Student: The target is a MoaD/ThiS family protein from a Desulfurococcaceae archaeon, with this sequence: MVKVRVTYIGSLADVLGLHTEVIEISSDNAVITVGELIKFLCLTRPSFKTFMGSVPLLHVFIDDKEASASDTLKEGDKVTLMPPLYEGG

The starting binder is a nanobody: QVQLVESGGGLVQAGGSLRLSCAASGRTDIIDAMGWFRQAPGKERDIVAAIFVSSGPTYYADSVKGRFTISRDNAKNTVYLQMNSLKPEDTAVYYCNALIPGSGKFQFENSWGQGTQVTVSS

Modelled complex:
């Protein structure tokens, strides 16, 4: 069992209707990666999947350090998901 | 490019059990995850359970934890949902879903089955 706290930034929080939640994934000996967490959210949160189709990328942070899809998550990690902010130019 | 066919739905009394099956065909090699959703009349389609195809992690909605079990037979590209201790509020159309890669990084598409009715009488 891997429990991680996910925090949603900006318009992503608005679309989902919540700013943070604890995600539980049953994994006895397997390591869950950032990429797998994102796939899980796309499958289980329809608004998240729809939002991800509308943006070119997503910034992911583990405990305030930016992470890549291959980075691993462990029990109790705090993950922040930040969509790109569009500014003119 | 991925087709999903559900089976195993039906009418059962409260406290009973049913096992749903979802057989995948087509480009099954690109399936990242599979799951079960349900939609009761007048309600939105909600996640029930999900499983990652390669690594095996699973997820359950709070309302079904301890009662439902998702499993996969990789050789047959088939996902099962064992539903125990069924309650009238479990009555819904159950849909199989497969998550496949989309066109961009962290973008995905869903493939849906046609659904199978589960009715739990009191």
């Amino acid at each position: 069992m891997v429990k991680v706290r996910v925090t949603y930034i900006g318009s992503l929080a608005d679309v989902l209707g919540l700013h943070t939640e604890v995600i539980e994934i049953s994994s006895d000996n397997a390591v869950i990666t950032v990429g797998e967490l994102i796939k899980f959210l796309c499958l289980t949160r329809p608004s998240f999947k729809t939002f991800m189709g509308s943006v070119p990328l997503l910034h992911v942070f583990i405990d305030d350090k930016e992470a890549s899809a291959s980075d691993t998550l462990k029990e109790g990690d705090k993950v922040t998901l930040m969509p790109p902010l569009y500014e003119g130019g | 490019q991925v087709q999903l066919v559900e089976s195993g739905g039906g009418l059962v009394q409260a406290g009973g059990s049913l096992r749903l099956s979802c057989a995948a065909s087509g480009r099954t090699d690109i399936i990242d995850a599979m799951g079960w959703f349900r939609q009761a009349p007048g309600k939105e389609r909600d996640i029930v359970a999900a499983i990652f195809v390669s690594s095996g992690p699973t997820y359950y909605a709070d309302s079904v934890k301890g009662r439902f079990t998702i499993s996969r037979d990789n050789a047959k590209n088939t996902v099962y949902l064992q539903m125990n201790s069924l309650k009238p509020e479990d009555t819904a159309v159950y849909y199989c879903n497969a998550l496949i890669p989309g066109s961009g990084k962290f973008q995905f598409e869903n493939s849906w089955g046609q659904g199978t009715q589960v009715t739990v009488s009191s």

How does it sit on the target?

Tutor: The model cannot place it reliably. All structures and binding effects discussed here are computed, with none measured. Numbering runs sequentially along each chain rather than by an antibody scheme. Each step builds on, and is compared with, the best design so far, called the reference.

Student: What does the replacement E109D do in the binder's CDR3 loop?

Tutor: Without a reliable pose, E109 has no known partners. The variant is about as likely to bind, by the model, so the reference stays. The shorter acid leaves the placement unresolved.

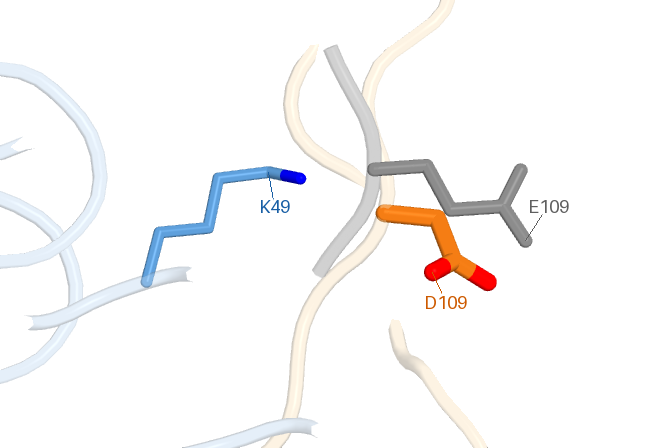
E109D is shown with target K49, with the old side chain gray, the new one orange and target residues blue. Dashes in these pictures mark polar contacts in a single prediction; the discussion ignores those that don't recur across predictions.

Student: And T58L/F108D, in CDR2 and CDR3?

Tutor: Neither old residue has assignable contacts. The model rates this pair less likely to bind, and it is dropped. The pose remains uncertain, so contacts offer no explanation.

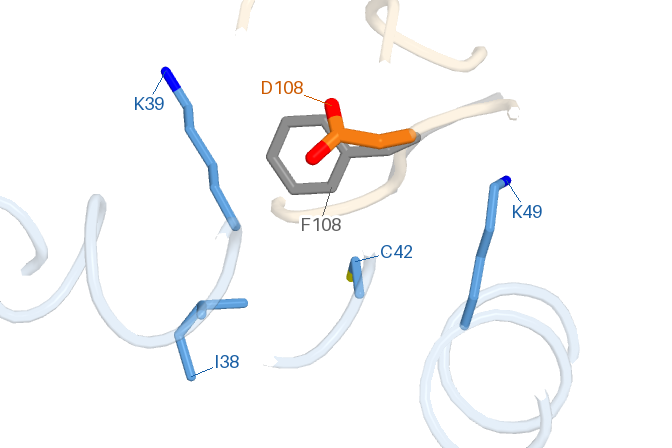
F108D is shown with target I38, K39, C42 and K49.

Student: What about Y59D/F106Y, in the same loops?

Tutor: The partners of both original rings are unknown at this stage. Binding is predicted to be less likely, again without a dependable pose, and neither replacement can be singled out.

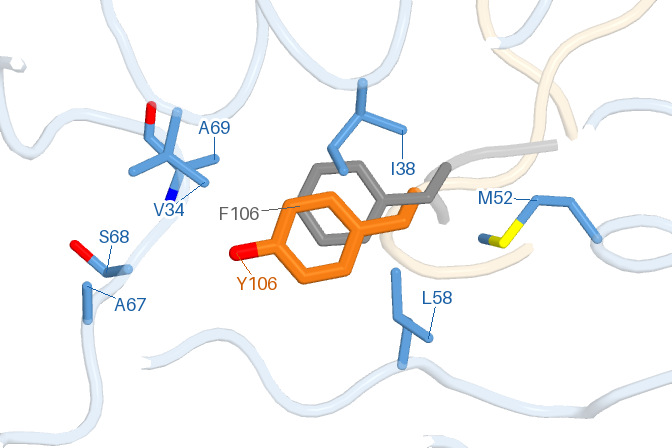
F106Y appears with target residues including V34, I38, M52 and L58.

Student: How does F108I fare alone?

Tutor: F108 still has no defined neighbors. By the model, the variant is less likely to bind. No pose emerges, but this single replacement suggests that the aromatic ring offers something a branched hydrophobic side chain lacks.

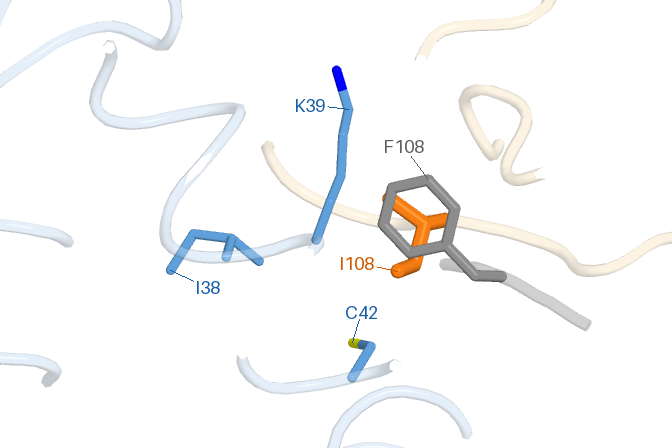
F108I is drawn with target I38, K39 and C42.

Student: What happens with D32W/Y59N, in CDR1 and CDR2?

Tutor: Neither D32 nor Y59 can be located against the target. This design comes out less likely to bind in the model. It too lacks a settled pose, leaving the cause open.

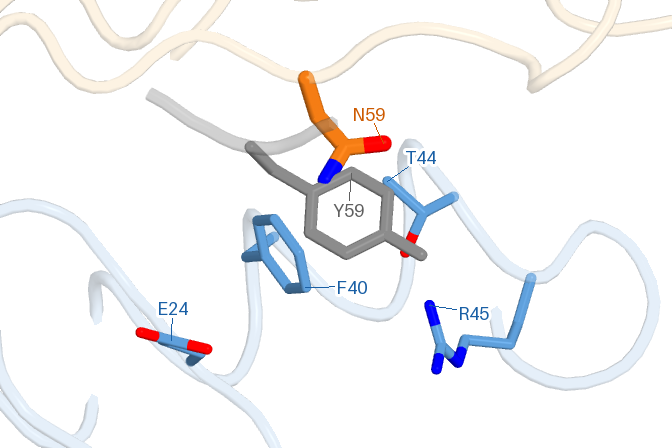
Y59N is shown with target E24, F40, T44 and R45.

Student: And P57V, in CDR2?

Tutor: The proline has no established contacts. The predicted chance of binding is about unchanged, so the starting design remains the reference. Valine does rest against target S27, but that contact brings no evident advantage.

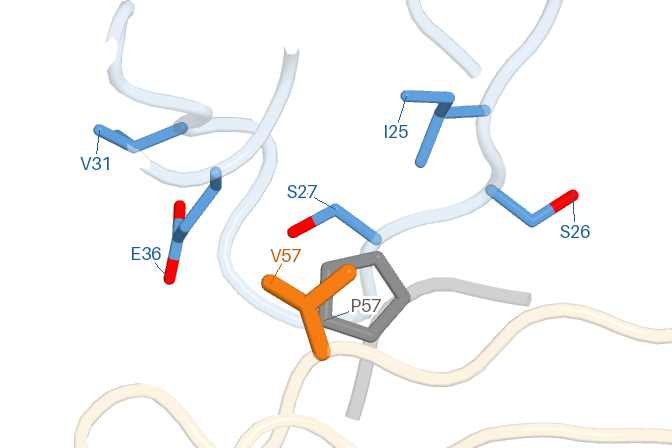
P57V appears with target I25, S26, S27, V31 and E36.

Student: What does D32E/P57H do?

Tutor: Both old residues lack known partners. The pair is more likely to bind, by the model, and becomes the reference. Binder E32 lies against target K39 and forms a salt bridge, while binder H57 grazes target S26 and S27. Glutamate's extra methylene may help its charge reach the lysine, though either replacement could contribute.

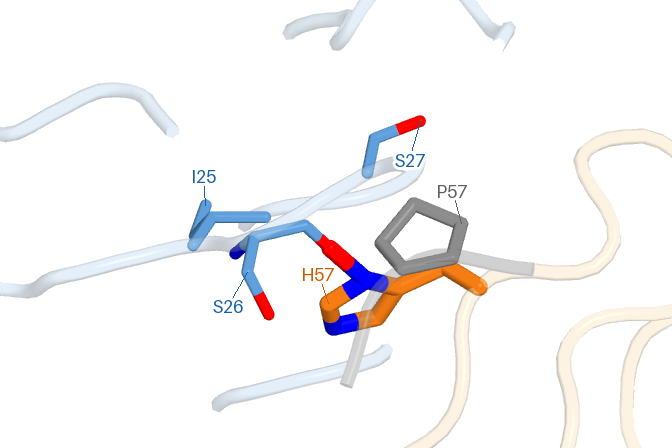
P57H is drawn with target I25, S26 and S27.

Student: How about Y59W/F106L?

Tutor: In the reference, binder Y59 rests on F40 and T44 of a target helix, and binder F106 nestles among target V34, I38, L58, V60 and A69. The model finds binding about equally likely, and the pair is not kept.

Tryptophan retains the tyrosine's partners, whereas leucine only brushes target I38 and M52. Elsewhere, binder F52 loses contacts, while binder H57 and T58 gain hydrogen bonds to target S27 and S26, respectively. These shifts may offset each other.

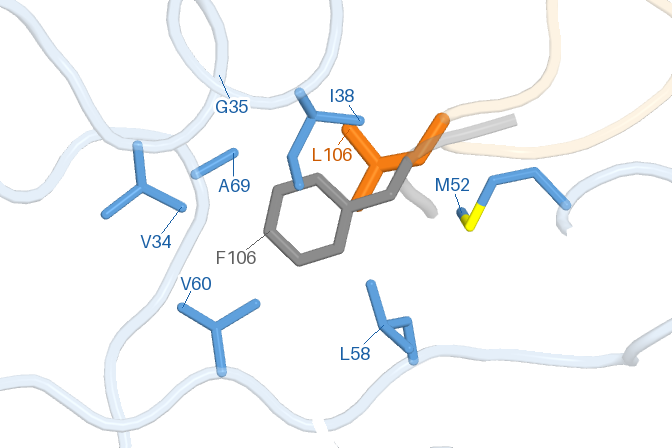
F106L is shown with target residues including V34, I38, M52 and V60.

Student: What comes of Y59R/N97D?

Tutor: Y59 covers target F40 and T44, and N97, in CDR3, just reaches target L43. This variant is far less likely to bind, by the model, and loses its reliable pose. Placing charges beside hydrophobic surface may be costly because they must shed water, but the two effects cannot be separated.

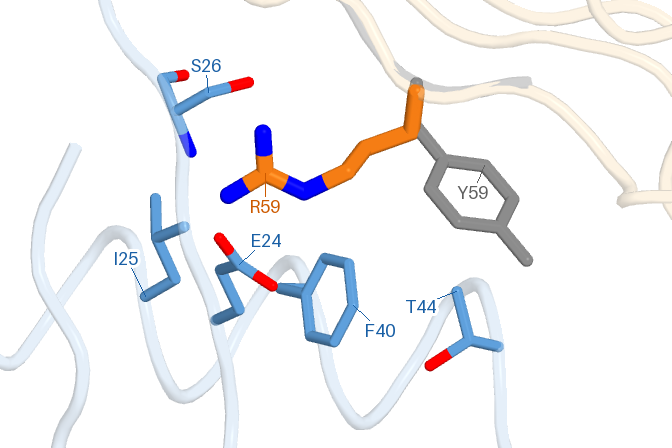
Y59R is laid onto the earlier design's pose, with target E24, I25, S26, F40 and T44.

Student: And N110S, in CDR3?

Tutor: N110 leans against target K49. With serine, the design is predicted to be more likely to bind, making it the new reference. The hydroxyl can act as a hydrogen-bond partner, and S110 now bonds to that lysine, while binder L99 gains contact with target C42. The smaller polar side chain plausibly allows a closer fit.

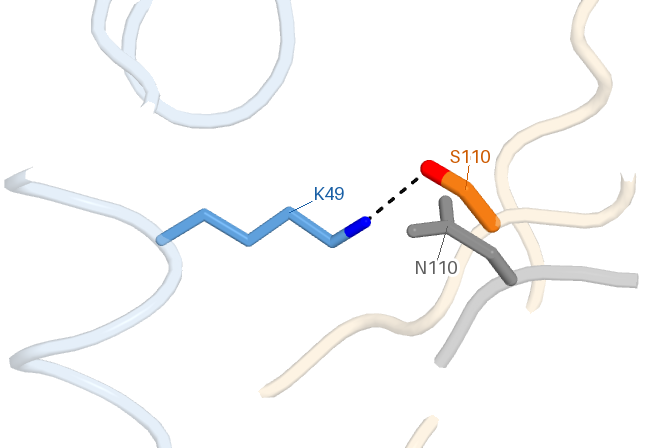
N110S is drawn with target K49.

Student: What does L99I do in that loop?

Tutor: L99 touches target K39, C42, L43 and K49. Binding becomes less likely in the model, so leucine stays. Isoleucine keeps only target L43. Although the two are the same size, branching nearer the backbone probably fits this surface less well.

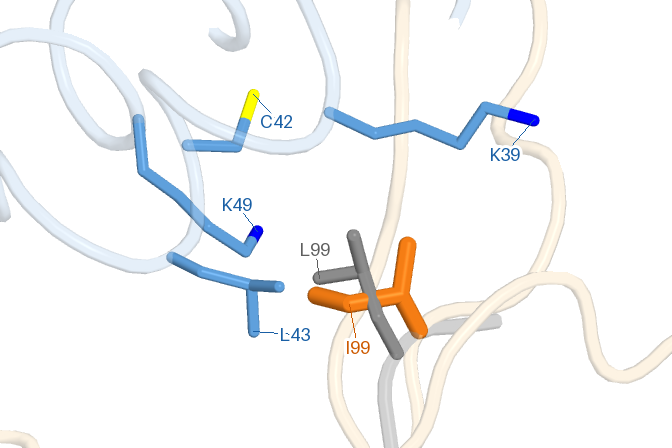
L99I appears with target K39, C42, L43 and K49.

Student: How does A50H/S55D/S110G turn out?

Tutor: In CDR2, A50 skims target L43 and S55 hydrogen-bonds to target E36; binder S110 bonds to target K49. The model judges the variant far less likely to bind and can no longer place it. Histidine may crowd the helix, aspartate may repel the glutamate, and glycine has no hydroxyl to offer. Any of these could matter.

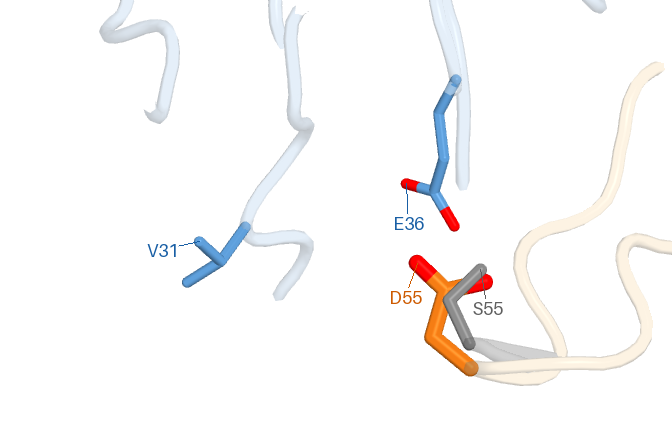
S55D is laid onto the earlier design's pose, with target V31 and E36.

Student: What about A50M/F108I?

Tutor: A50 has that light contact with target L43, while F108 lies on target K39 and C42. The pair is less likely to bind, by the model. Methionine reaches target F40 and L43, isoleucine keeps the ring's partners, and binder K105 gains polar contacts. However, binder F52 loses target F40 and L43, and binder L99 loses target C42. Disturbed packing may outweigh the gains, and F108I was also unfavorable alone.

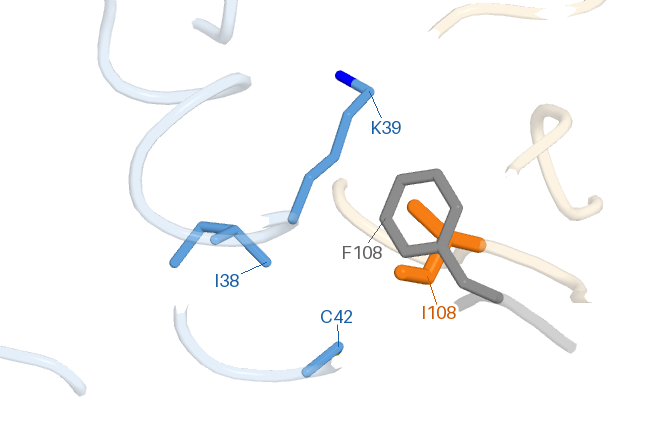
F108I is shown with target I38, K39 and C42.

Student: And F106G?

Tutor: Here F106 contacts target V34, I38, V60 and A69. Removing its side chain leaves the design about as likely to bind in the model, and the reference is unchanged. Glycine only skims target I38, C42 and M52. Binder H57 gains a hydrogen bond to target S27, while some other packing is lost. The contacts do not readily explain this tolerance, but the ring seems dispensable in this setting.

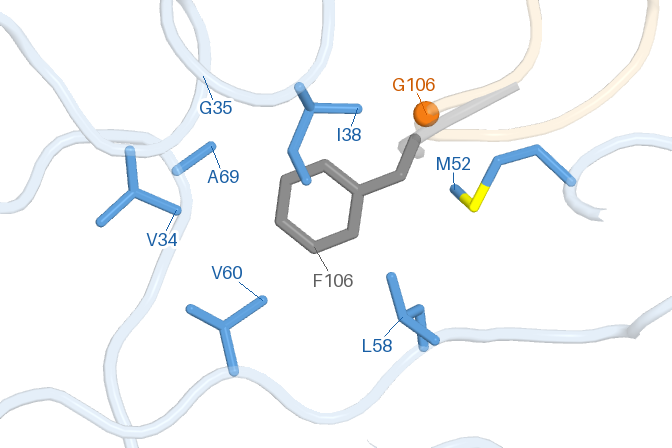
F106G appears with target residues including V34, I38, V60 and A69.

Student: What happens with A33L/F108Y?

Tutor: A33, in CDR1, hardly reaches target L43, and F108 sits on target K39 and C42. By the model, this design is far more likely to bind, and it takes over as the reference.

Leucine fits against target K39 and L43, and tyrosine keeps the old ring's partners. Binder F52 trades target F40 and L43 for I25, and binder H57 hydrogen-bonds to target S27. Leucine may fill a gap beside the helix while tyrosine preserves aromatic packing, but the credit belongs to the pair.

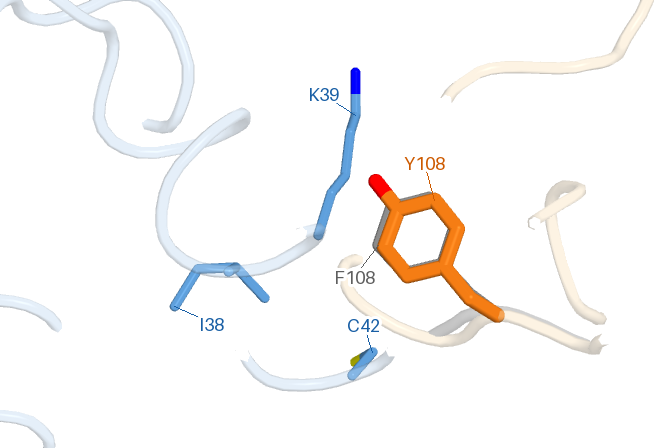
F108Y is drawn with target I38, K39 and C42.

Student: How about V53T/G104R, in CDR2 and CDR3?

Tutor: Neither old residue touches the target consistently. Predicted binding is about as likely as before, so neither replacement is carried forward. Threonine still has no steady partner, and arginine's new contact with target P56 apparently adds little.

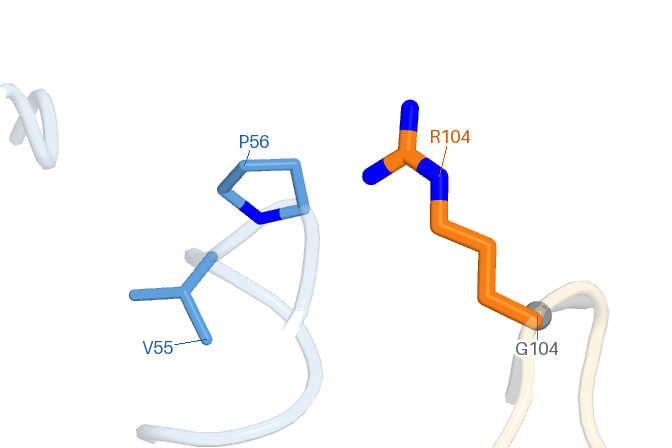
G104R is shown with target V55 and P56.

Student: What does F52I/S54D/K105E do?

Tutor: F52, in CDR2, rests on target I25 and E36, while binder S54 and K105 have no lasting contacts. The trio is more likely to bind, by the model, and becomes the reference.

Isoleucine meets target E36, K39 and F40, and binder L33, A50 and H57 also gain contact with that phenylalanine. Binder D54 has no steady partner, and E105 only brushes target M52 and A69. A smaller residue at binder position 52 may let the loops close around the helix, though the added negative charge could also contribute.

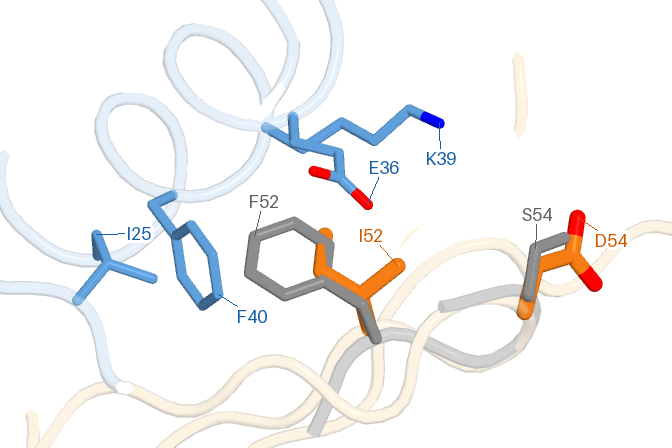
F52I and S54D appear with target I25, E36, K39 and F40.

Student: And H57F/F106L?

Tutor: H57 now hydrogen-bonds to target S27 and E36 and lies against target S27, I32 and F40. F106 occupies the target patch of V34, I38, L58, V60 and A69. The model makes this variant far less likely to bind, so the reference stands.

Phenylalanine touches target I25, S27 and I32 without those hydrogen bonds, and leucine retains only target I38. Binder L33, A50 and I52 also lose helix contacts. Since smaller residues at binder position 106 were tolerated earlier, losing histidine is the likelier cause, although this step does not isolate it.

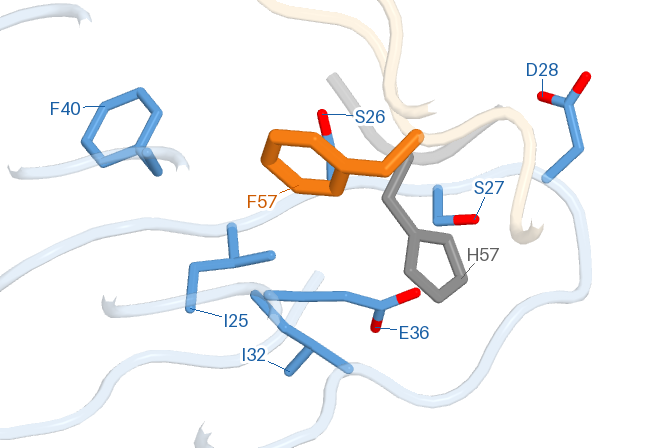
H57F is drawn with target residues including S27, I32, E36 and F40.

Student: Which design comes out best overall?

Tutor: The one carrying D32E/A33L/F52I/S54D/P57H/K105E/F108Y/N110S. By the model, it is far more likely to bind than the start, and its interface is confidently predicted. Its sequence is: QVQLVESGGGLVQAGGSLRLSCAASGRTDIIELMGWFRQAPGKERDIVAAIIVDSGHTYYADSVKGRFTISRDNAKNTVYLQMNSLKPEDTAVYYCNALIPGSGEFQYESSWGQGTQVTVSS

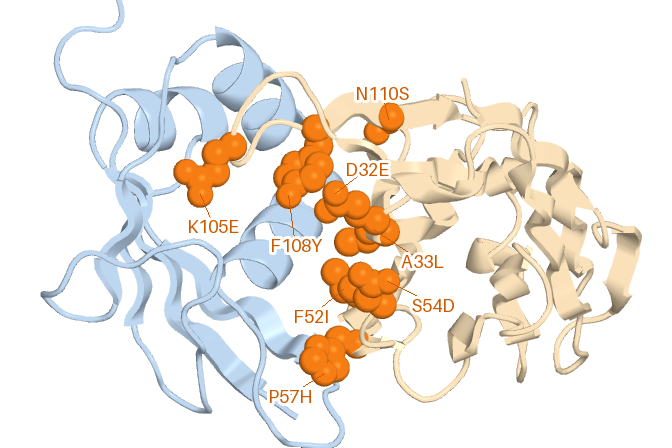
The final complex has the target in pale blue and the binder in pale orange, with side chains that differ from the start as orange spheres.

Student: What does this target want from a binder?

Tutor: The predictions favor close hydrophobic packing around the target helix bearing K39, F40, C42 and L43. The binder supplies aliphatic L33, I52 and L99, small A50, and aromatic Y59 and Y108, supported by framework F37 and I47. Binder F106 covers a neighboring hydrophobic patch, though its ring appears less essential.

Polar partners surround that core. Binder E32 and K65 form salt bridges with target K39 and E24, respectively. Binder S55 and H57 hydrogen-bond to target E36, with the histidine also bonding to target S27. Binder T58 pairs backbones with target S26, and binder Q107 bonds to the backbone of target M52 and V55. Serine is favored over asparagine at binder position 110, although its bond to target K49 is not among the final contacts.

On the binder, the predictions argue against isoleucine at 99 or 108. More tentatively, because these came in combinations, they disfavor charged or small polar residues at 59, bulk at 50, an acid at 55 or 108, and a ring that cannot hydrogen-bond at 57.